# Shaping a minibinder against RecX

The target is the bacterial regulatory protein RecX.

Target sequence: MVNDVDKELSEKYCTRFGMISVEKGFISAEQVKEALSEQLDDNLANRPHRLIGRILLDRGWMTPQQIETVLNELFKRERTG

Starting binder sequence: MSEEEEEKAIRKLSKKLIKIVLKSGGSPSPELKSELKKEFEEVKKEYGSEDLYFFFIIFMFIFLPPN

Every structure and every effect on binding described here comes from a computer prediction, and none from a laboratory measurement.

## The binder's third helix and its surroundings

Q: Does Phe61→Ser, in the binder's third helix, affect how it binds the target?

A: It seems to: predicted binding improves. Phe61 lies against target Asp6, Leu9, Ser10 and Tyr13. Serine keeps the last two contacts and the backbone hydrogen bond to Ser10, while binder Phe54 now reaches target Arg79 and binder Pro65 reaches target His49. A smaller side chain may let the helix settle more comfortably. This becomes the best design so far.

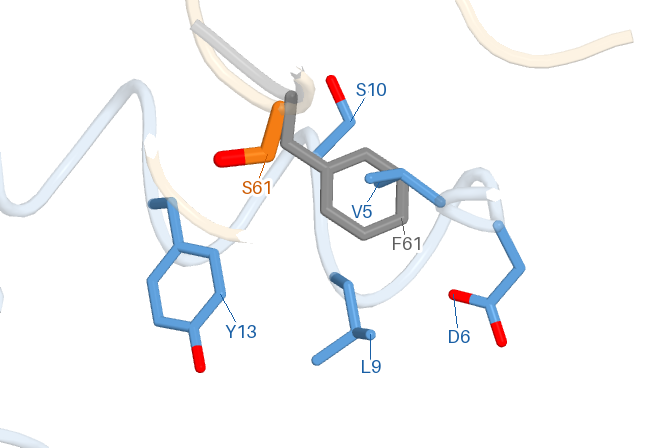
Phe61→Ser, with the old side chain gray, the new one orange, and target residues including Ser10 and Tyr13 blue. Each close-up shows one of several predicted models, with close polar atoms joined by dashes; only those that persist from model to model count as bonds in the text.

Q: Is binding better after Pro28→Leu and Ile57→Tyr, or not?

A: It is predicted to be worse. The loop swap at 28 gives up contact with target His49, and the tyrosine in the third helix meets target Leu9 and Tyr13 in place of Val5. A new salt bridge from binder Glu7 to target Lys76 does not rescue the pair. Either swap could be responsible, and neither is kept.

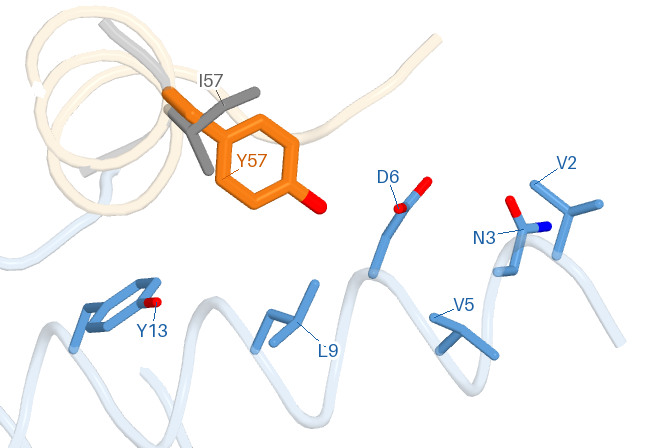
Ile57→Tyr beside target Val5, Leu9 and Tyr13.

Q: Do Lys33→Arg and Ile58→Met leave the binder's affinity intact?

A: No, predicted affinity drops. Position 33, in the second helix, has no lasting target contact with either side chain. Met58 retains target Tyr13, Leu74 and Phe75 but trades Glu78 for Leu71. Among other shifts, binder Ser24 loses its hydrogen bond to target Arg54. Branched isoleucine may fit better than flexible methionine, though this step does not isolate it. Both swaps are dropped.

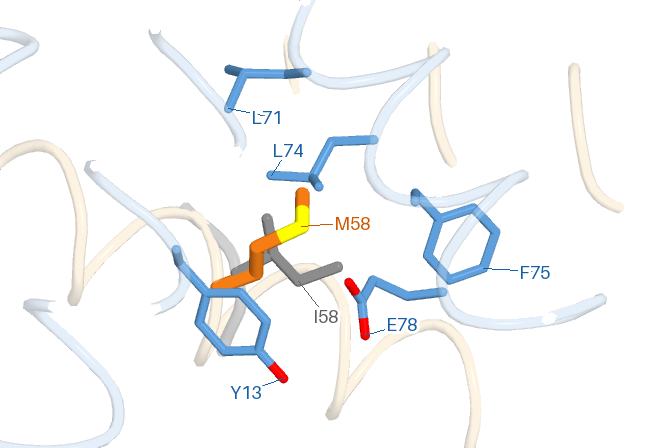
Ile58→Met among target Tyr13, Leu71, Leu74, Phe75 and Glu78.

Q: What is the expected effect of Lys15→Arg and Ser61→Ala on binding?

A: Little or none is expected. In the first helix, Lys15 only grazes target Glu68, whereas arginine forms a salt bridge with it. Ala61 preserves the backbone hydrogen bond to target Ser10 and the contact with Tyr13, suggesting that serine's small size matters more than its hydroxyl. The best design so far stands.

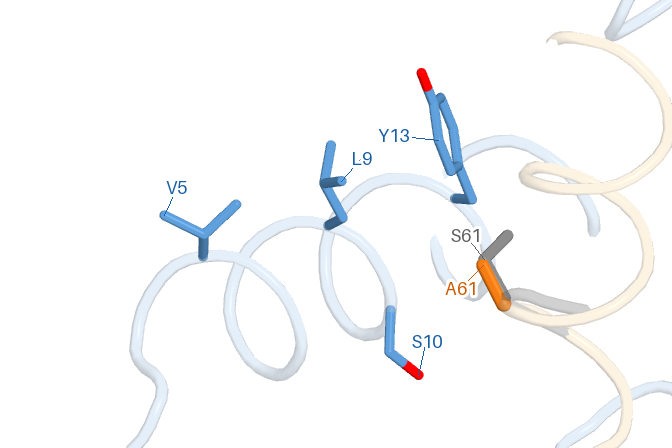
Ser61→Ala near target Leu9, Ser10 and Tyr13.

Q: Is the variant with Val21→Gln and Ser61→Ile a stronger binder?

A: No, it is modelled as a far weaker one. Gln21, in the first helix, keeps the backbone hydrogen bond to target Arg54 but loses valine's packing there. Ile61 adds contact with target Leu9 and loses the backbone hydrogen bond to Ser10. A branched side chain may crowd this spot, although either swap could contribute. Neither is kept.

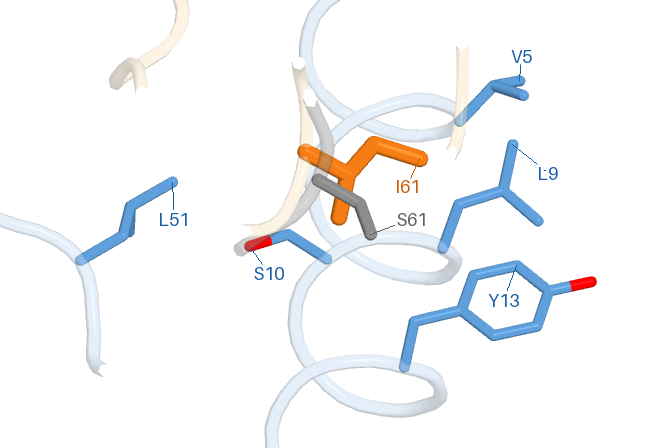
Ser61→Ile facing target Leu9, Ser10 and Tyr13.

Q: Do Asp51→Tyr and Ser61→Glu affect how the binder holds the target?

A: They seem to: predicted binding weakens sharply. Asp51, in the third helix, rests against target Phe75 and forms a salt bridge with Arg79, which neutral tyrosine cannot do. Glutamate brings bulk and charge to the site facing target Ser10 and Tyr13. The variant cannot be placed reliably on the target, so these explanations remain guesses. Both swaps are discarded.

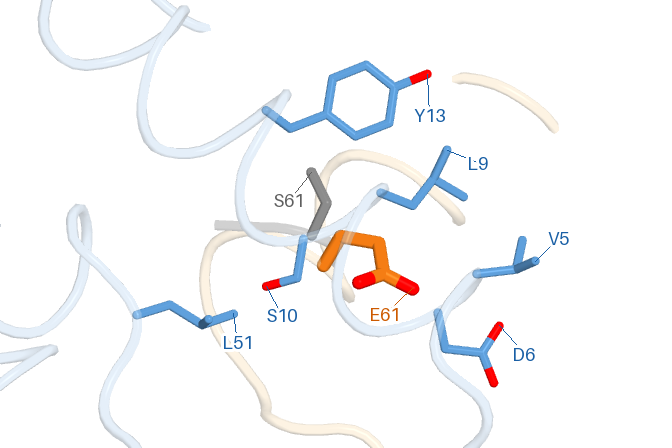
Ser61→Glu with target Asp6, Ser10 and Tyr13.

Q: Is binding better after Phe59→Glu, or not?

A: It is predicted to be far worse. This third-helix phenylalanine lies against target Leu71, and with glutamate in its place no dependable bound arrangement emerges. As the only swap, it accounts for the loss, probably because a charged group is costly to bury against leucine. Phe59 stays.

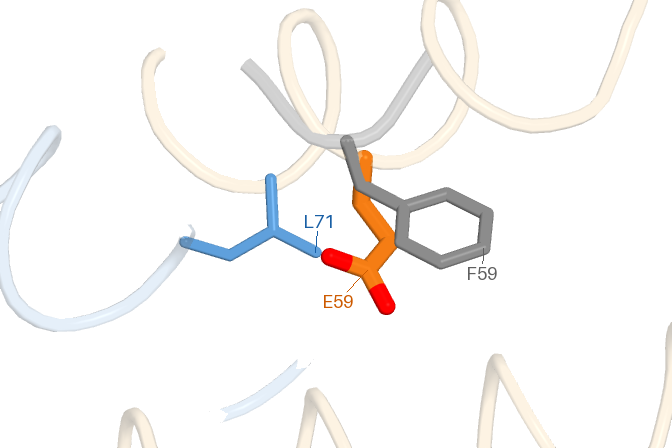
Phe59→Glu opposite target Leu71.

Q: Do Pro28→Ala and Tyr53→Leu leave affinity intact?

A: Yes, computed affinity is about the same. Loop residue 28 lets go of target His49, and third-helix residue 53 lets go of target Val2. Both contacts therefore look dispensable, and losing His49 is unlikely to explain the earlier Pro28→Leu step by itself. Neither swap is carried forward.

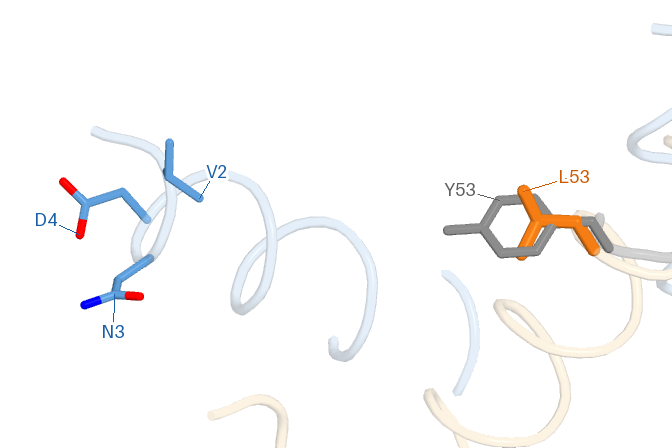
Tyr53→Leu near target Val2, Asn3 and Asp4.

## Aromatic contacts and their neighbours

Q: What is the expected effect of Phe54→Gly and Phe63→Tyr, both in the third helix?

A: They are expected to diminish binding greatly. Phe54 covers target Phe75, Glu78 and Arg79, whereas glycine scarcely reaches Phe75. Tyr63 keeps target Gly53 and Ile67 but loses Arg54 and Leu57, and binder Ile18, Val21 and Ser24 lose contacts too. Glycine removes a ring and tends to loosen helices, while tyrosine adds a polar group to a largely nonpolar site. Either could hurt, and both are dropped.

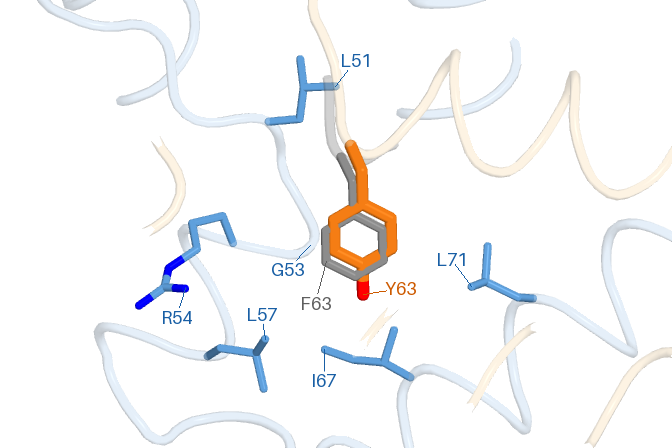
Phe63→Tyr among target Gly53, Arg54, Leu57 and Ile67.

Q: Is the Phe59→Tyr variant a stronger binder?

A: No, it is predicted to be much weaker. The ring still meets target Leu71, but binder Val21, Pro28 and Phe54 lose their packing against target Arg54, His49 and Arg79, respectively. Together with the glutamate result, this suggests that position 59 tolerates polar groups poorly, even a single hydroxyl. Phenylalanine is retained.

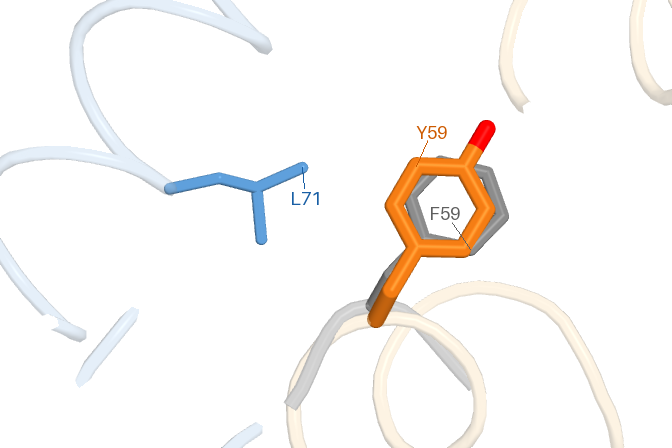
Phe59→Tyr beside target Leu71.

Q: Does Met60→Ser affect binding?

A: It doesn't appear to in the prediction. Both side chains merely brush target Val5 from the third helix, so the position seems peripheral. Some contacts fade elsewhere, including that of binder Ile62 with target Tyr13, without an evident cost. The best design so far keeps Met60.

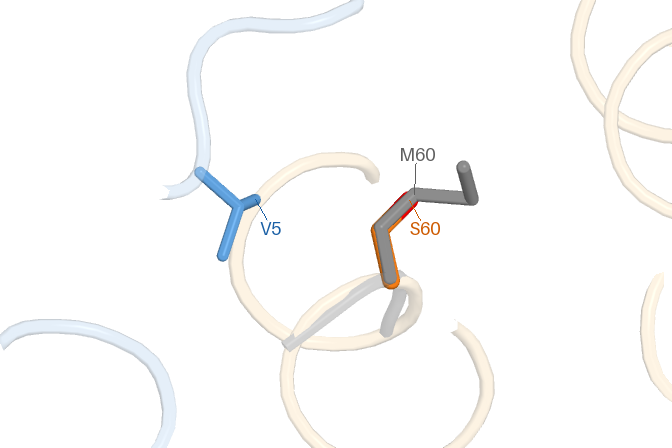
Met60→Ser near target Val5.

Q: Is binding better after Asp51→Glu, or not?

A: Not better; it is modelled as essentially unchanged. The longer acid still lies against target Phe75 and touches Arg79, although the salt bridge is gone. That particular bridge seems inessential, at least while a negative charge remains nearby. Asp51 stays.

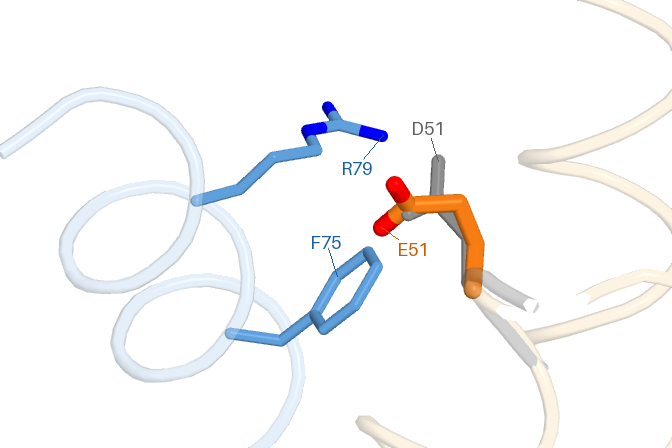
Asp51→Glu with target Phe75 and Arg79.

## Around target Glu68 and Arg79

Q: Do Ser14→Ala and Leu64→Ile leave affinity intact?

A: Predicted affinity actually increases. Ala14, in the first helix, gives up serine's hydrogen bond to target Glu68 but stays in contact, and binder Lys15 gains a salt bridge to that glutamate. Loop residue 64 only skims target Leu51 before and after. Alanine may steady the helix and free Glu68 for the lysine, but neither swap is tested alone, and the earlier Arg15 bridge came with no gain. Both swaps join Ser61 in the best design so far.

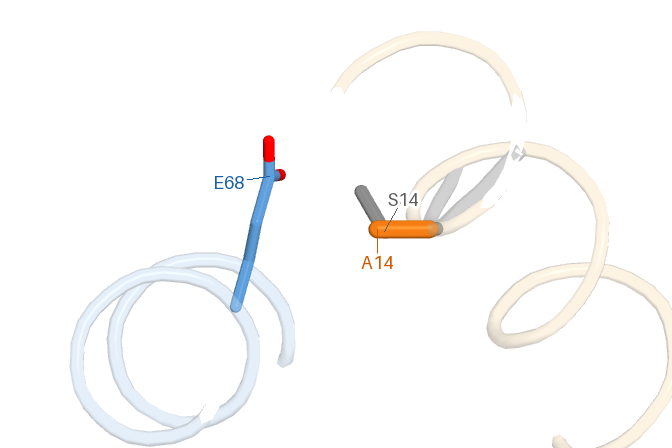
Ser14→Ala next to target Glu68.

Q: What is the expected effect of Phe54→Tyr?

A: It is expected to diminish binding. Tyrosine gains a hydrogen bond to target Tyr13 and keeps Phe75 and Glu78, but loses Arg79. Binder Ala14 and Ile62 part from target Glu68 and Leu71, respectively, and binder Arg11 approaches the similarly charged target Lys76. Accommodating the hydroxyl may shift the binder at a cost greater than the new bond repays. Phe54 stays.

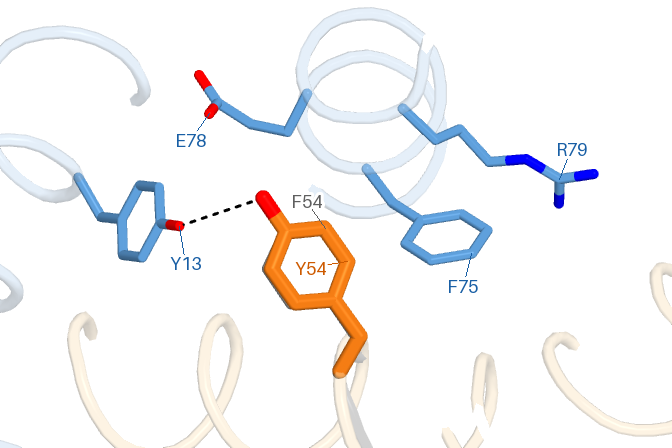
Phe54→Tyr among target Tyr13, Phe75, Glu78 and Arg79.

Q: Is the variant with Glu7→Asp and Asn67→Gln a stronger binder?

A: No, it is predicted to bind about as well. In the first helix, Asp7 exchanges a glancing contact with target Lys76 for a salt bridge with Arg79. At the binder's tail, Gln67 just reaches target Asn3, where asparagine has no stable partner. Binder Tyr53, Phe54 and Ile57 lose contacts, perhaps offsetting the gains. Neither swap is adopted.

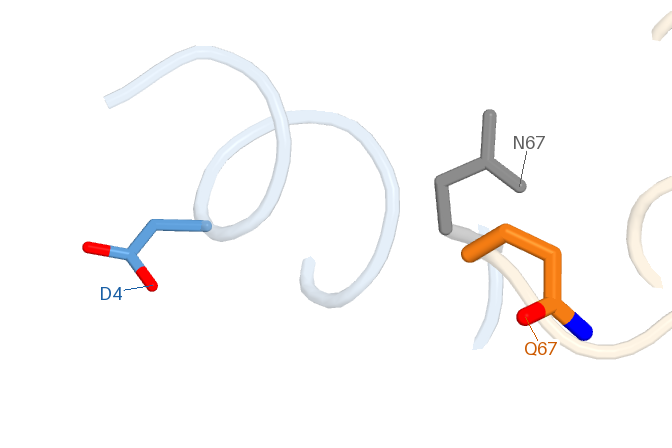
Asn67→Gln shown with target Asp4.

## The hydrophobic centre and its rim

Q: Do Phe55→Tyr and Phe63→Tyr affect how the binder binds?

A: They seem to: computed binding weakens greatly. Tyr55, in the third helix, keeps target Leu71 and Phe75 and adds a hydrogen bond to Asn72, but Tyr63 loses target Leu57 and Ile67. The salt bridge from binder Lys15 also breaks. Both steps containing Tyr63 lose Leu57 and fare badly, which casts suspicion on that swap without isolating it. Both phenylalanines remain.

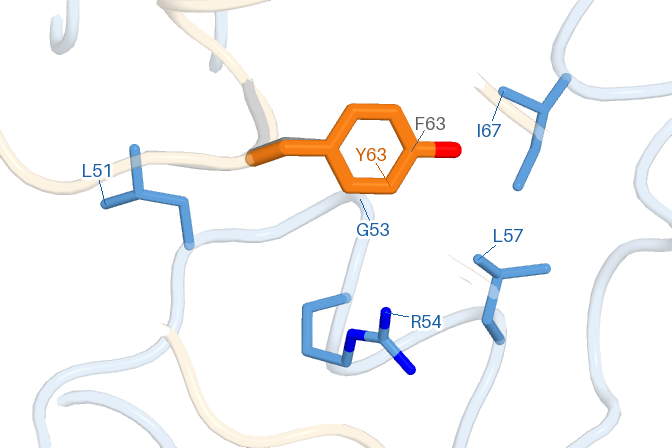
Phe63→Tyr facing target Gly53, Arg54, Leu57 and Ile67.

Q: Is binding better after Ile18→Ser and Ile62→Leu, or not?

A: It is predicted to be much worse. Ile18, in the first helix, sits against target Pro64 and Glu68, which serine hardly reaches. Leu62, in the third helix, keeps target Tyr13, Cys14, Phe17 and Leu71 and the backbone hydrogen bond with Gly53, but loses Ile52. Binder Lys15 again loses its salt bridge. Poorer hydrophobic filling at either site could explain the result, and the pair is dropped.

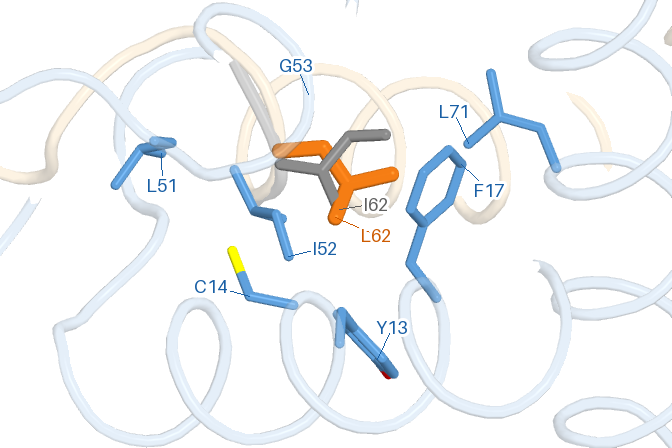
Ile62→Leu among target Tyr13, Cys14, Phe17, Ile52 and Leu71.

Q: Does Ser24→Ala leave affinity intact?

A: Yes, modelled affinity is about the same. This loop serine forms a hydrogen bond with target Arg54, while alanine makes only faint contact. Water can often replace such a bond at an interface's edge, which may be why it matters so little. The design keeps Ser24.

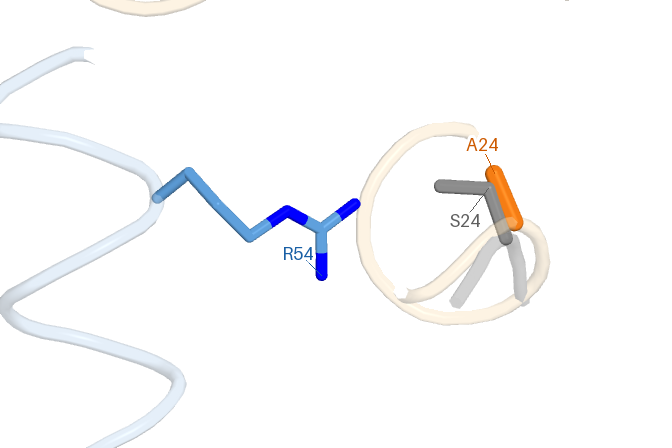
Ser24→Ala beside target Arg54.

Q: What is the expected effect of Ile58→Phe and Ser61→Glu?

A: They are expected to diminish binding severely. Phe58 meets the same target residues as isoleucine: Tyr13, Leu74, Phe75 and Glu78. Glu61 keeps the backbone hydrogen bond to target Ser10 but places its negative charge near Asp6, and binder Ala14 and Lys15 lose their hold on target Glu68. Repulsion would fit both steps containing Glu61, though extra bulk at 58 may also contribute. Neither swap is kept.

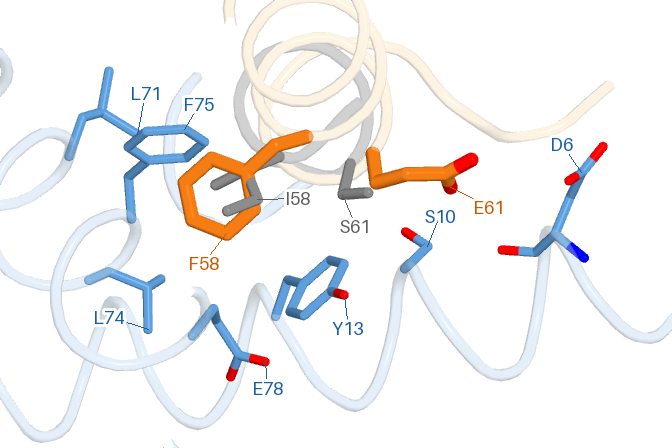
Ser61→Glu and Ile58→Phe with target Asp6, Ser10, Tyr13, Leu74 and Phe75.

## What RecX wants from a binder

The best design overall carries Ser14→Ala, Phe61→Ser and Leu64→Ile. It is predicted to bind better than the starting design, with a confidently modelled interface.

Final binder sequence: MSEEEEEKAIRKLAKKLIKIVLKSGGSPSPELKSELKKEFEEVKKEYGSEDLYFFFIIFMSIFIPPN

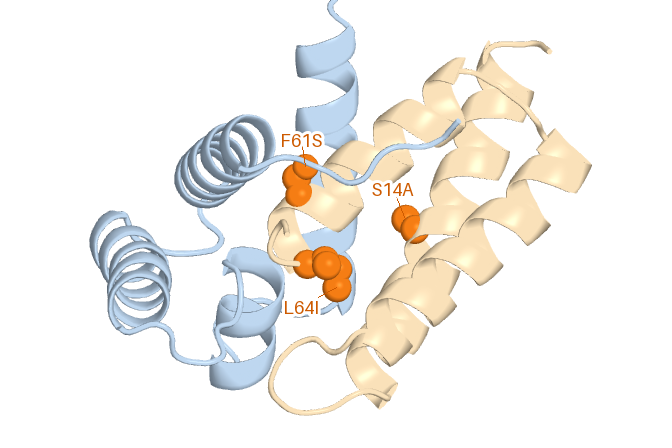
The whole final complex, with the target pale blue, the binder pale orange and the side chains that differ from the start as orange spheres.

The predictions favor a hydrophobic face on the binder's third helix. Phe54, Phe55, Ile58 and Phe59 cover the target surface around Leu71, Leu74 and Phe75. Binder Ile62 fits beside target Tyr13, Cys14 and Phe17, and binder Phe63 meets target Leu57 and Ile67. The case for phenylalanine is clearest at 54 and 59, where swaps are tested alone. Position 61 does best with a small side chain, serine or alanine, and its backbone hydrogen bond to target Ser10 intact. On the first helix, the favored design presents Ala14, Lys15 and Ile18 to target Glu68.

The predictions argue against adding hydroxyls or charge to the hydrophobic face, even when a new hydrogen bond forms. Less directly, paired swaps warn against bulky or acidic residues at 61, replacing Ile58, and shrinking 18 or 54. Binder positions 7, 24, 53, 60 and 67 tolerate the swaps tried, and an extra salt bridge is no guarantee of better predicted binding.